# Reading an antibody interface on a helical, acidic surface

## The surface being covered

The binder covers a patch built mostly from two helices of the target and the short loop between them. The first helix contributes H11, I15, E16, V17 and F18; E19 and N20 form the turn; the second helix runs from Q21 to H29 and leads into the loop A30 to P33. L41, I60 and L61 lie at the margins. The patch mixes two characters: acidic side chains (E16, E19, E22, D23, E25) and greasy ones (V17, F18, V26, W27, I60).

The target is a DUF2384 domain-containing protein from Spirosomataceae. The binder is an antibody Fv, with its heavy chain marked H: and its light chain L:, each numbered sequentially along the chain shown. Nothing here was measured in a laboratory: the structures and the binding outcomes are all computed predictions.

Target sequence: MQKSHSLSEVHAKGIEVFENQEDFEVWLHAKIPALLNQKPLDLVDSEMGRKQVLNILNAILHGIHT

Starting design: VH: QVQLVQSGAEVKKPGSSVKVSCKASGGTFSRSLVSWVRQAPGQGLEWMGWIFPLINITNYAQKFQGRVIITADESSNTAYMELNSLKSEDTAVYYCAKKPNSSEEEEEEPSGFGLNIWGQGTMVTVSS VL: DIVLTQTPLSLPVSLGDQASISCRSSQSFQSEFSKLLVHWYLQKPGQSPKLLIYKVSDRASGVPDRFSGSGSGTDFTLKISRVEAEDLGVYFCSQRTEKNFWTFGAGTKLELK

Predicted complex (target, then binder):
């Protein structure tokens, strides 16, 4: 059931979504409404936070492809 | 390669508003942050704000907070910058700028930095 | 707020001279995901700024190798090994802040003596 998510996985997904490292870094520092106006950068230090960030990135990616 | 084409020069009175457009041609705004930068005559570059059209979020420089509205229309590949309550010190050339989109068929740097693509600029003159 | 201090503000040269432009940032920050890197732009009269150097030292496409960038922490330098007439104009350094603001130096005008 439980799967650990690495910082490397977050980075790879972020680049897949934004296709630009600097734009992904801008997103990491932005207050995101879907994250209750928290910065993704403030969440990635914990496993739960990394899962939340990955879920948002996957949702954005799915919306691009649909 | 993407080109950014901006709307034409404008002359405005103090207290009025201006809305400058920035249209992408030869590509899209997809996945790209779009920035607005201005330059008063004989002065340096001043960043005003950006929009992430993909996720529809914006960030404004504190100096312009409450006066600037940056929007984008993905269907027309156009970004807009509206500056309200114009003053004579708002006389400047206004630029839109972005990084290249990722492309399988063009030169690209998926991890690229800096503003590589600039519009031609829009002169806005505020005079009584 | 990050302040970028460029020196000199005016740099008169003869063609063929070596030129050096300094950019000092009031802050630095790096993390695994985020680096506040310096970029350099050249603006020729009547033109939009053009990206010259990104990520401190990487030349943009089409930029000759007589341009080089270096630096780390808070101190960054742009060098031109042999100034040509096409190099004249205003050079700006820039940096993204941790608050996702972009800041520019005041500019350095490279001009003929």

Each mutant below is compared with the current lead, which at first is the starting design. Try to answer each problem before reading its solution.

## The E19 turn and its neighbor N20

Problem 1. H:R31, in CDR-H1, forms a salt bridge with target E19 and also packs against E19 and I64. What does the substitution H:R31→L do?

Solution. The mutant is expected to be a far weaker binder, so the lead keeps R31. No reliable placement of the leucine mutant emerges, so its contacts can't be read. Probably the loss of positive charge matters, since leucine cannot pair with E19.

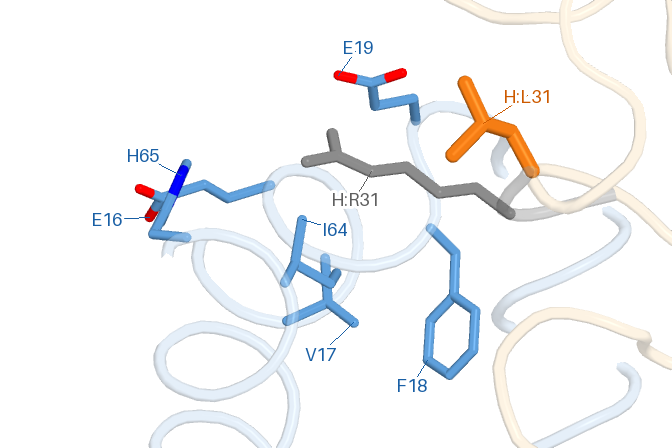
Close-up of H:R31→L laid onto the earlier design's pose, with the old side chain gray, the new one orange, and target residues E16, V17, F18, E19, I64 and H65 blue. These views use one predicted model apiece and draw its polar contacts as dashes; the text goes by what most predictions agree on, which may be fewer bonds.

Problem 2. H:P100, in CDR-H3, sits near target N20 but makes little contact with it. What follows from H:P100→V?

Solution. Predicted affinity is higher, and V100 joins the current lead. The backbone of V100 now hydrogen-bonds to N20, and the neighboring H:N101 packs against E19. A likely reason is that proline's ring restricts the backbone, while valine leaves it freer to form this bond.

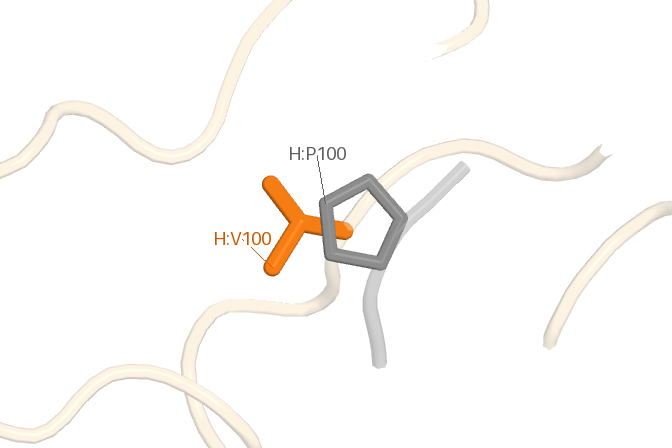
Close-up of H:P100→V, where no target residue is close enough to be drawn.

## Across the second helix: E25, D23 and V26

Problem 3. L:R96, in CDR-L3, forms a salt bridge with target E25. The substitution L:R96→K keeps the positive charge. Is that enough?

Solution. The mutant is expected to be a weaker binder, and R96 stays. K96 only skims V26 and H29, and the salt bridge is gone, although L:N100 gains packing against H29. Charge alone seems insufficient here; arginine's larger, differently shaped head group probably suits E25 better.

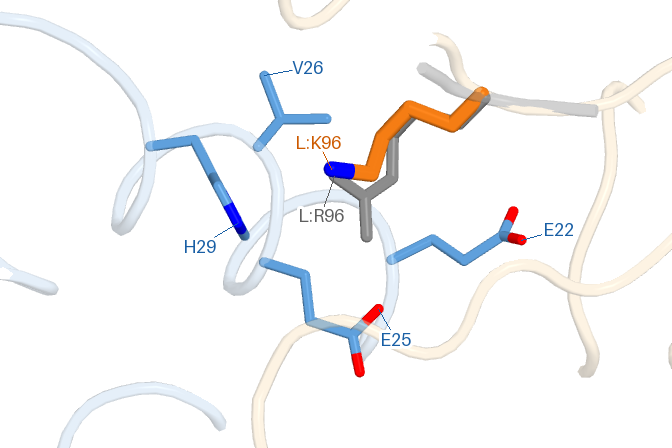
Close-up of L:R96→K with target residues E22, E25, V26 and H29.

Problem 4. H:L33, in CDR-H1, packs its side chain against target V26 while its backbone hydrogen-bonds to D23. What happens with H:L33→A?

Solution. Predicted affinity is lower, and the current lead is unchanged. The backbone bond to D23 survives, but the packing on V26 does not. Nearby, H:I55 gains F18, while H:R31 and H:L54 lose I64 and H:F52 loses W27. The simplest inference is that alanine is too small to fill the space leucine occupied.

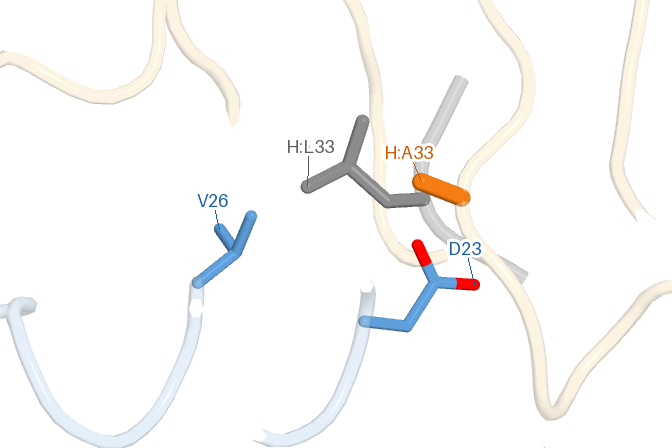
Close-up of H:L33→A with target residues D23 and V26.

## The long heavy-chain loop over E19

Problem 5. H:N101, in CDR-H3, packs against target E19 in the current lead. What does H:N101→L do?

Solution. This mutant is expected to be a far weaker binder and is set aside. Its modelled position is too uncertain to yield contacts. One plausible factor is polarity: leucine puts a greasy side chain beside a charged glutamate, where asparagine offered a polar one.

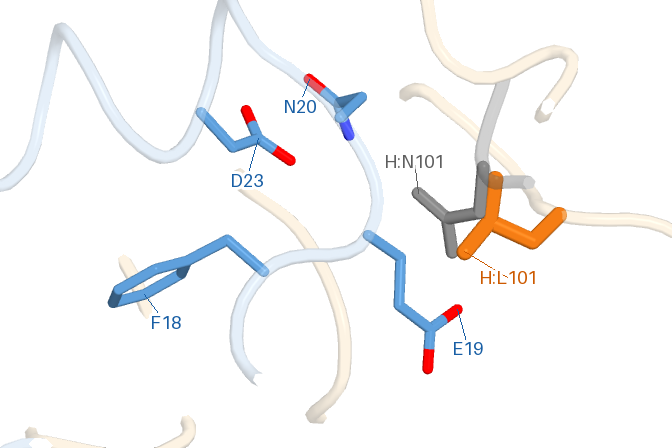
Close-up of H:N101→L with target residues F18, E19, N20 and D23.

Problem 6. Two positions along, H:S103 hydrogen-bonds to the same E19. How does H:S103→H compare?

Solution. Predicted affinity is essentially unchanged, so the lead retains serine. H103 packs against E19 in place of the hydrogen bond. Histidine is also polar, which may be why one contact can stand in for the other.

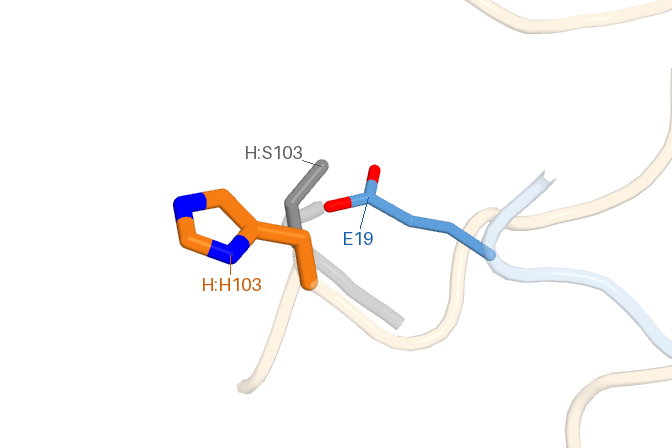
Close-up of H:S103→H with target residue E19.

## From the F18–W27 groove to Q21 and E22

Problem 7. H:F52, in CDR-H2, packs against target F18, D23, V26 and W27. What is the effect of H:F52→D?

Solution. Predicted affinity is far lower, and F52 remains in the lead. The prediction does not settle on a trustworthy pose for the mutant. The likely trouble is an acidic side chain placed among greasy residues and next to D23, which is itself acidic.

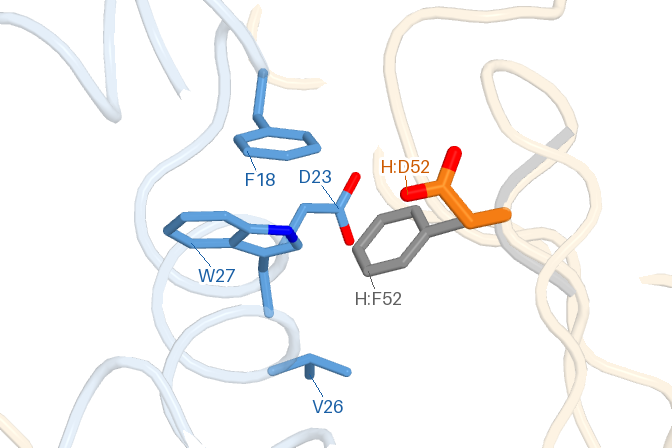
Close-up of H:F52→D laid onto the earlier design's pose, with target residues F18, D23, V26 and W27.

Problem 8. H:F113, near the end of CDR-H3, packs against target Q21 and E22. Can a flexible greasy chain replace the ring, as in H:F113→M?

Solution. The mutant is expected to be a weaker binder, and phenylalanine stays. M113 grazes E22 and loses its packing on Q21. This suggests that the flat aromatic ring, rather than greasiness alone, is useful here.

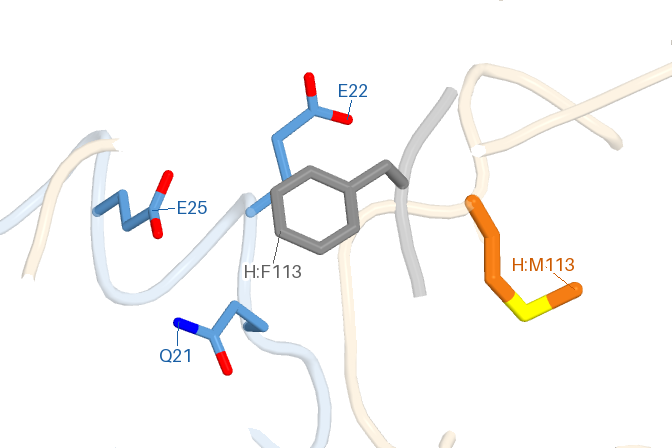
Close-up of H:F113→M with target residues Q21, E22 and E25.

## The light chain near H29, and a return to E19

Problem 9. L:S34, in CDR-L1, comes near target E25 and H29 in the current lead, with little contact. What happens when its side chain is removed by L:S34→G?

Solution. The mutant is expected to be a stronger binder and becomes the current lead. G34 itself has no lasting contact with the target. Around it, L:E32 hydrogen-bonds to H29 and packs on L28, and H:I57 packs on P33, while L:F33 gives up L7, L28 and L41. Glycine's flexibility may let the loop resettle, but the mixed gains and losses do not prove it.

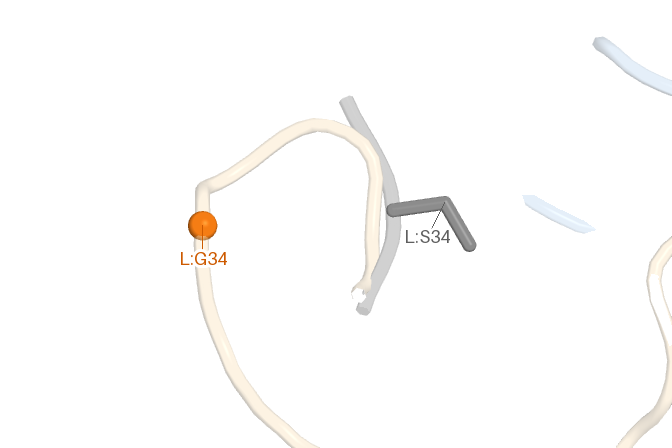
Close-up of L:S34→G with the old binder laid onto the new pose, where no target residue is close enough to be drawn.

Problem 10. Two substitutions arrive together: H:R31→Y and H:F113→N. In the lead, R31 salt-bridges to target E19, packs on E19 and I64, and reaches the backbone of V17 with its side chain; F113 packs on Q21 and E22. What is the combined result?

Solution. Predicted affinity drops by a large margin, and neither substitution is carried forward. Neither new residue can be placed with confidence. The pair removes both a positive charge and an aromatic ring, a reasonable explanation for the fall, though this mutant cannot divide the blame.

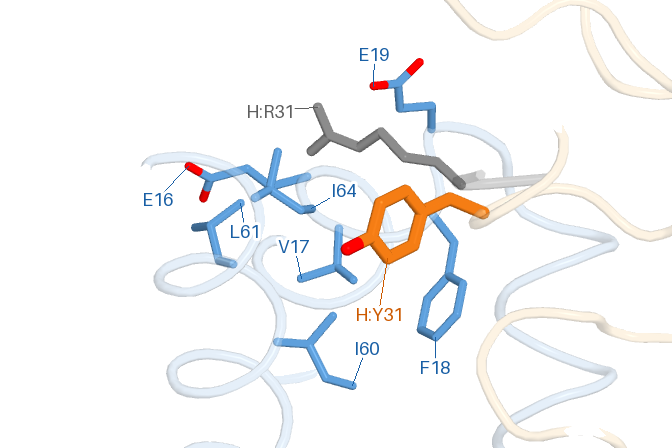
Close-up of H:R31→Y with target residues E16, V17, F18, E19, I60, L61 and I64.

Problem 11. H:R31→L returns, now in the newer lead and beside L:S31→G. R31 has the same contacts as in the previous problem; L:S31, in CDR-L1, lies close to target Q21 and E25 without gripping them. Does the new setting change the answer?

Solution. No: this double mutant is expected to be a far weaker binder, and the lead stands. L31 packs on F18 and I64, and G31 stays loosely near E25. H:L33 gains D23 and H:L54 gains F18, but H:I55 loses I60, H:I57 loses P33 and H:V100 loses its backbone bond to N20. Greasy packing apparently doesn't repay the lost charge pairing with E19, though the light-chain change was not tested alone.

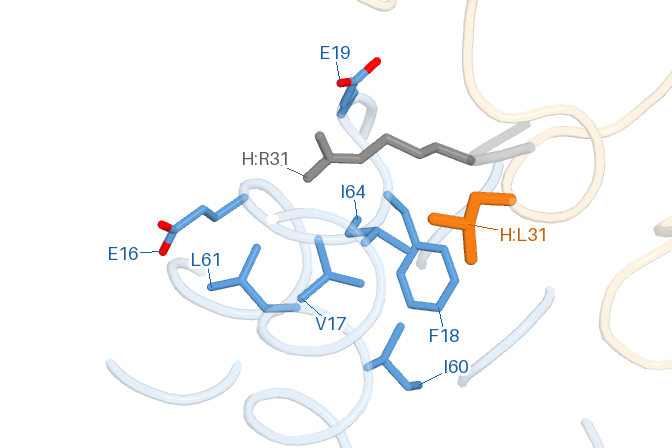
Close-up of H:R31→L with target residues E16, V17, F18, E19, I60, L61 and I64.

## The D23–V26 stretch

Problem 12. H:L33 packs on target V26 and bonds to D23 through its backbone. H:L33→I keeps the size and greasiness but moves the branch. What is the outcome?

Solution. Predicted affinity is lower, and leucine is kept. I33 holds the backbone bond and packs on both D23 and V26; the one recorded loss is the packing of H:I57 on P33. The local contacts look intact, so they don't explain the decline.

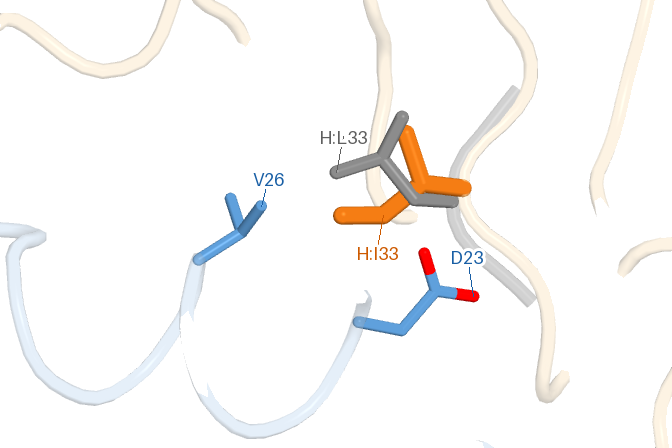
Close-up of H:L33→I with target residues D23 and V26.

Problem 13. H:F52→N is paired with L:N100→L. F52 packs on target F18, D23, V26 and W27; L:N100, in CDR-L3, packs on V26 and hydrogen-bonds to its backbone through its side chain. How does the pair fare?

Solution. The double mutant is expected to be a far weaker binder, so both original residues stay. Its pose is too unsure for either new contact to be described. The swap puts a polar group where a greasy ring sat and a greasy group where a hydrogen-bonding one sat; either could hurt, and the two effects cannot be separated.

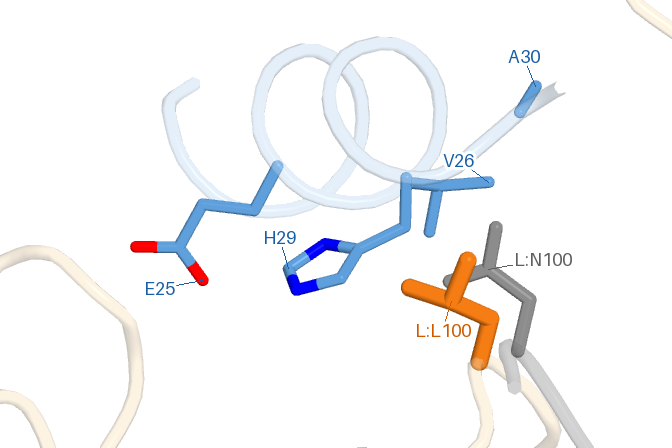
Close-up of L:N100→L with target residues E25, V26, H29 and A30.

Problem 14. Back at H:L33, with its packing on V26 and backbone bond to D23, the substitution is H:L33→M, another greasy side chain of similar bulk. Does it serve as well?

Solution. Predicted affinity is again lower, and L33 remains. M33 shows the same contacts with D23 and V26 as leucine did, so the contacts offer no reason for the loss.

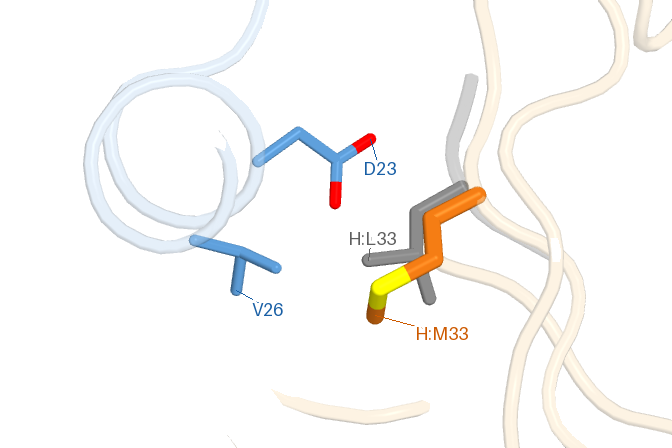
Close-up of H:L33→M with target residues D23 and V26.

## The I60–I64 edge and the Q21 side

Problem 15. H:L54→I and H:S102→T are made together. L54, in CDR-H2, packs on target I60 and I64; S102, in CDR-H3, shares a backbone-to-backbone hydrogen bond with E19. What does the pair do?

Solution. The double mutant is expected to be a stronger binder, and both substitutions enter the current lead. Surprisingly, neither I54 nor T102 keeps a steady contact. H:S30 now hydrogen-bonds to E19, H:L33 packs on D23 as well, and H:I55 packs on F18. Against that, H:V100 loses N20, and H:N101 and H:S103 lose E19. This exchange gives no clear reason for the gain, nor does it show which substitution matters.

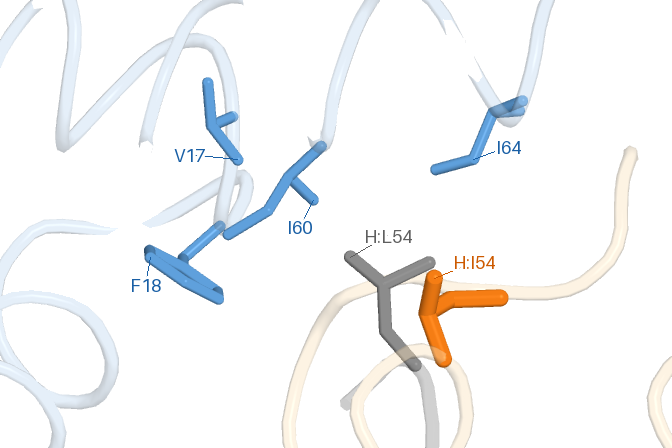
Close-up of H:L54→I with target residues V17, F18, I60 and I64.

Problem 16. H:F113 packs on target Q21 and E22. H:F113→Y keeps the ring and adds a hydroxyl. Better, worse or level?

Solution. Level: the predicted affinities are about the same, and the lead keeps phenylalanine. Y113 still packs on Q21 and E22 and adds a hydrogen bond to Q21. Preserving the aromatic ring probably preserves most of what this position offers, while the extra bond brings no visible benefit.

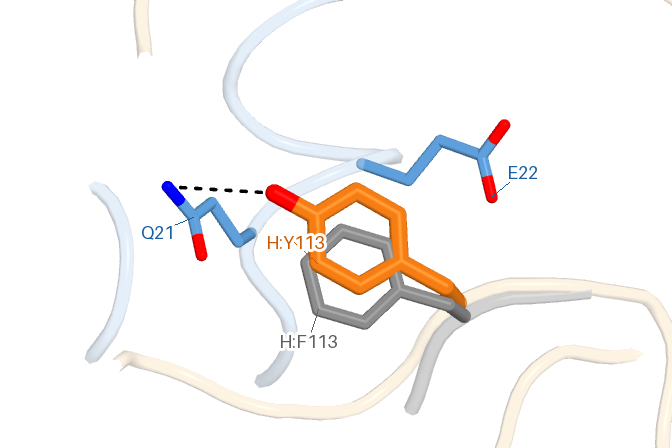
Close-up of H:F113→Y with target residues Q21 and E22.

## E19 and V26 considered together

Problem 17. The last pair is H:R31→K with L:N100→R. In the lead, R31 salt-bridges to target E19, bonds to it through its backbone, packs on V17, and reaches the backbone of E16 and V17 with its side chain. L:N100 packs on V26 and hydrogen-bonds to its backbone. Can new positive charges do the same work?

Solution. This double mutant is expected to be a far weaker binder, and the lead is unchanged. K31 turns to the backbone of L61 and loses E19. R100 gains a salt bridge with E25 and a hydrogen bond to H29, but loses V26. Elsewhere, H:S30 loses E19, and L:E32 ends up near E25, a like charge. A positive charge that misses E19 seems a poor substitute for arginine, though the light-chain change may share the blame.

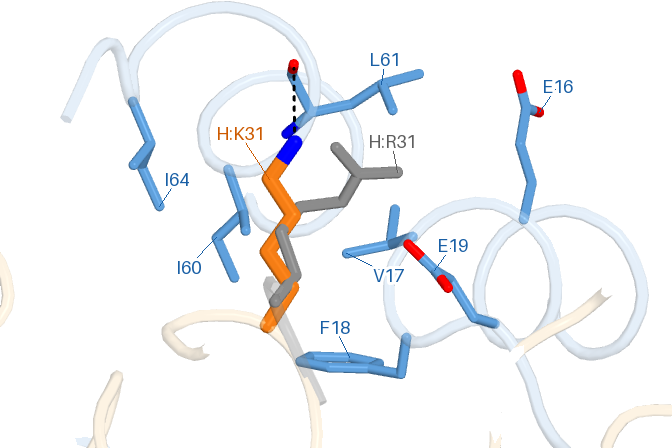
Close-up of H:R31→K with target residues E16, V17, F18, E19, I60, L61 and I64.

## The design that remains

The overall best is the lead formed in Problem 15. It differs from the start by H:P100→V, L:S34→G, H:L54→I and H:S102→T, and its predicted affinity is far higher than the starting design's.

Final design: VH: QVQLVQSGAEVKKPGSSVKVSCKASGGTFSRSLVSWVRQAPGQGLEWMGWIFPIINITNYAQKFQGRVIITADESSNTAYMELNSLKSEDTAVYYCAKKVNTSEEEEEEPSGFGLNIWGQGTMVTVSS VL: DIVLTQTPLSLPVSLGDQASISCRSSQSFQSEFGKLLVHWYLQKPGQSPKLLIYKVSDRASGVPDRFSGSGSGTDFTLKISRVEAEDLGVYFCSQRTEKNFWTFGAGTKLELK

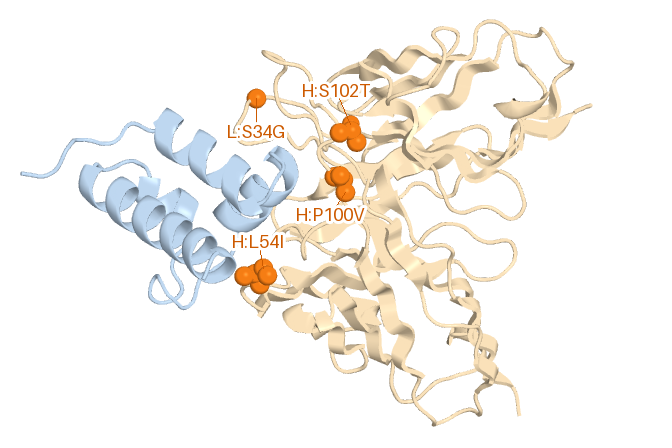
The whole final complex, with the target pale blue, the binder pale orange, and the side chains that differ from the start shown as orange spheres.

## What this target wants from a binder

At the E19 turn, the predictions favor arginine at H:31. Leucine fails there by itself, and leucine, tyrosine and lysine all fail in company with other changes. Nearby, H:101 favors asparagine over leucine, while H:103 accepts serine or histidine.

Over F18, V26 and W27, the predictions favor a greasy aromatic at H:52; aspartate is strongly disfavored, and asparagine fares badly in a pair. H:33 favors leucine specifically: alanine, isoleucine and methionine all do worse, the last two for reasons the contacts don't show. Beside Q21 and E22, H:113 wants an aromatic ring, with phenylalanine and tyrosine about equal and methionine worse.

On the light chain, L:96 favors arginine to meet E25, and lysine is a weaker choice. Asparagine at L:100 is worth keeping for V26, but cautiously, because its replacements were tested only in pairs. Glycine suits L:34, and valine suits H:100 better than proline, even though V100's bond to N20 later disappears from the lead. Isoleucine at H:54 and threonine at H:102 are favored only as a pair.

Overall, the predictions favor matching arginines to the acidic residues and greasy or aromatic side chains to the groove. They warn against placing acid in that groove, and against assuming that a similar side chain, or one more contact, will bind as well.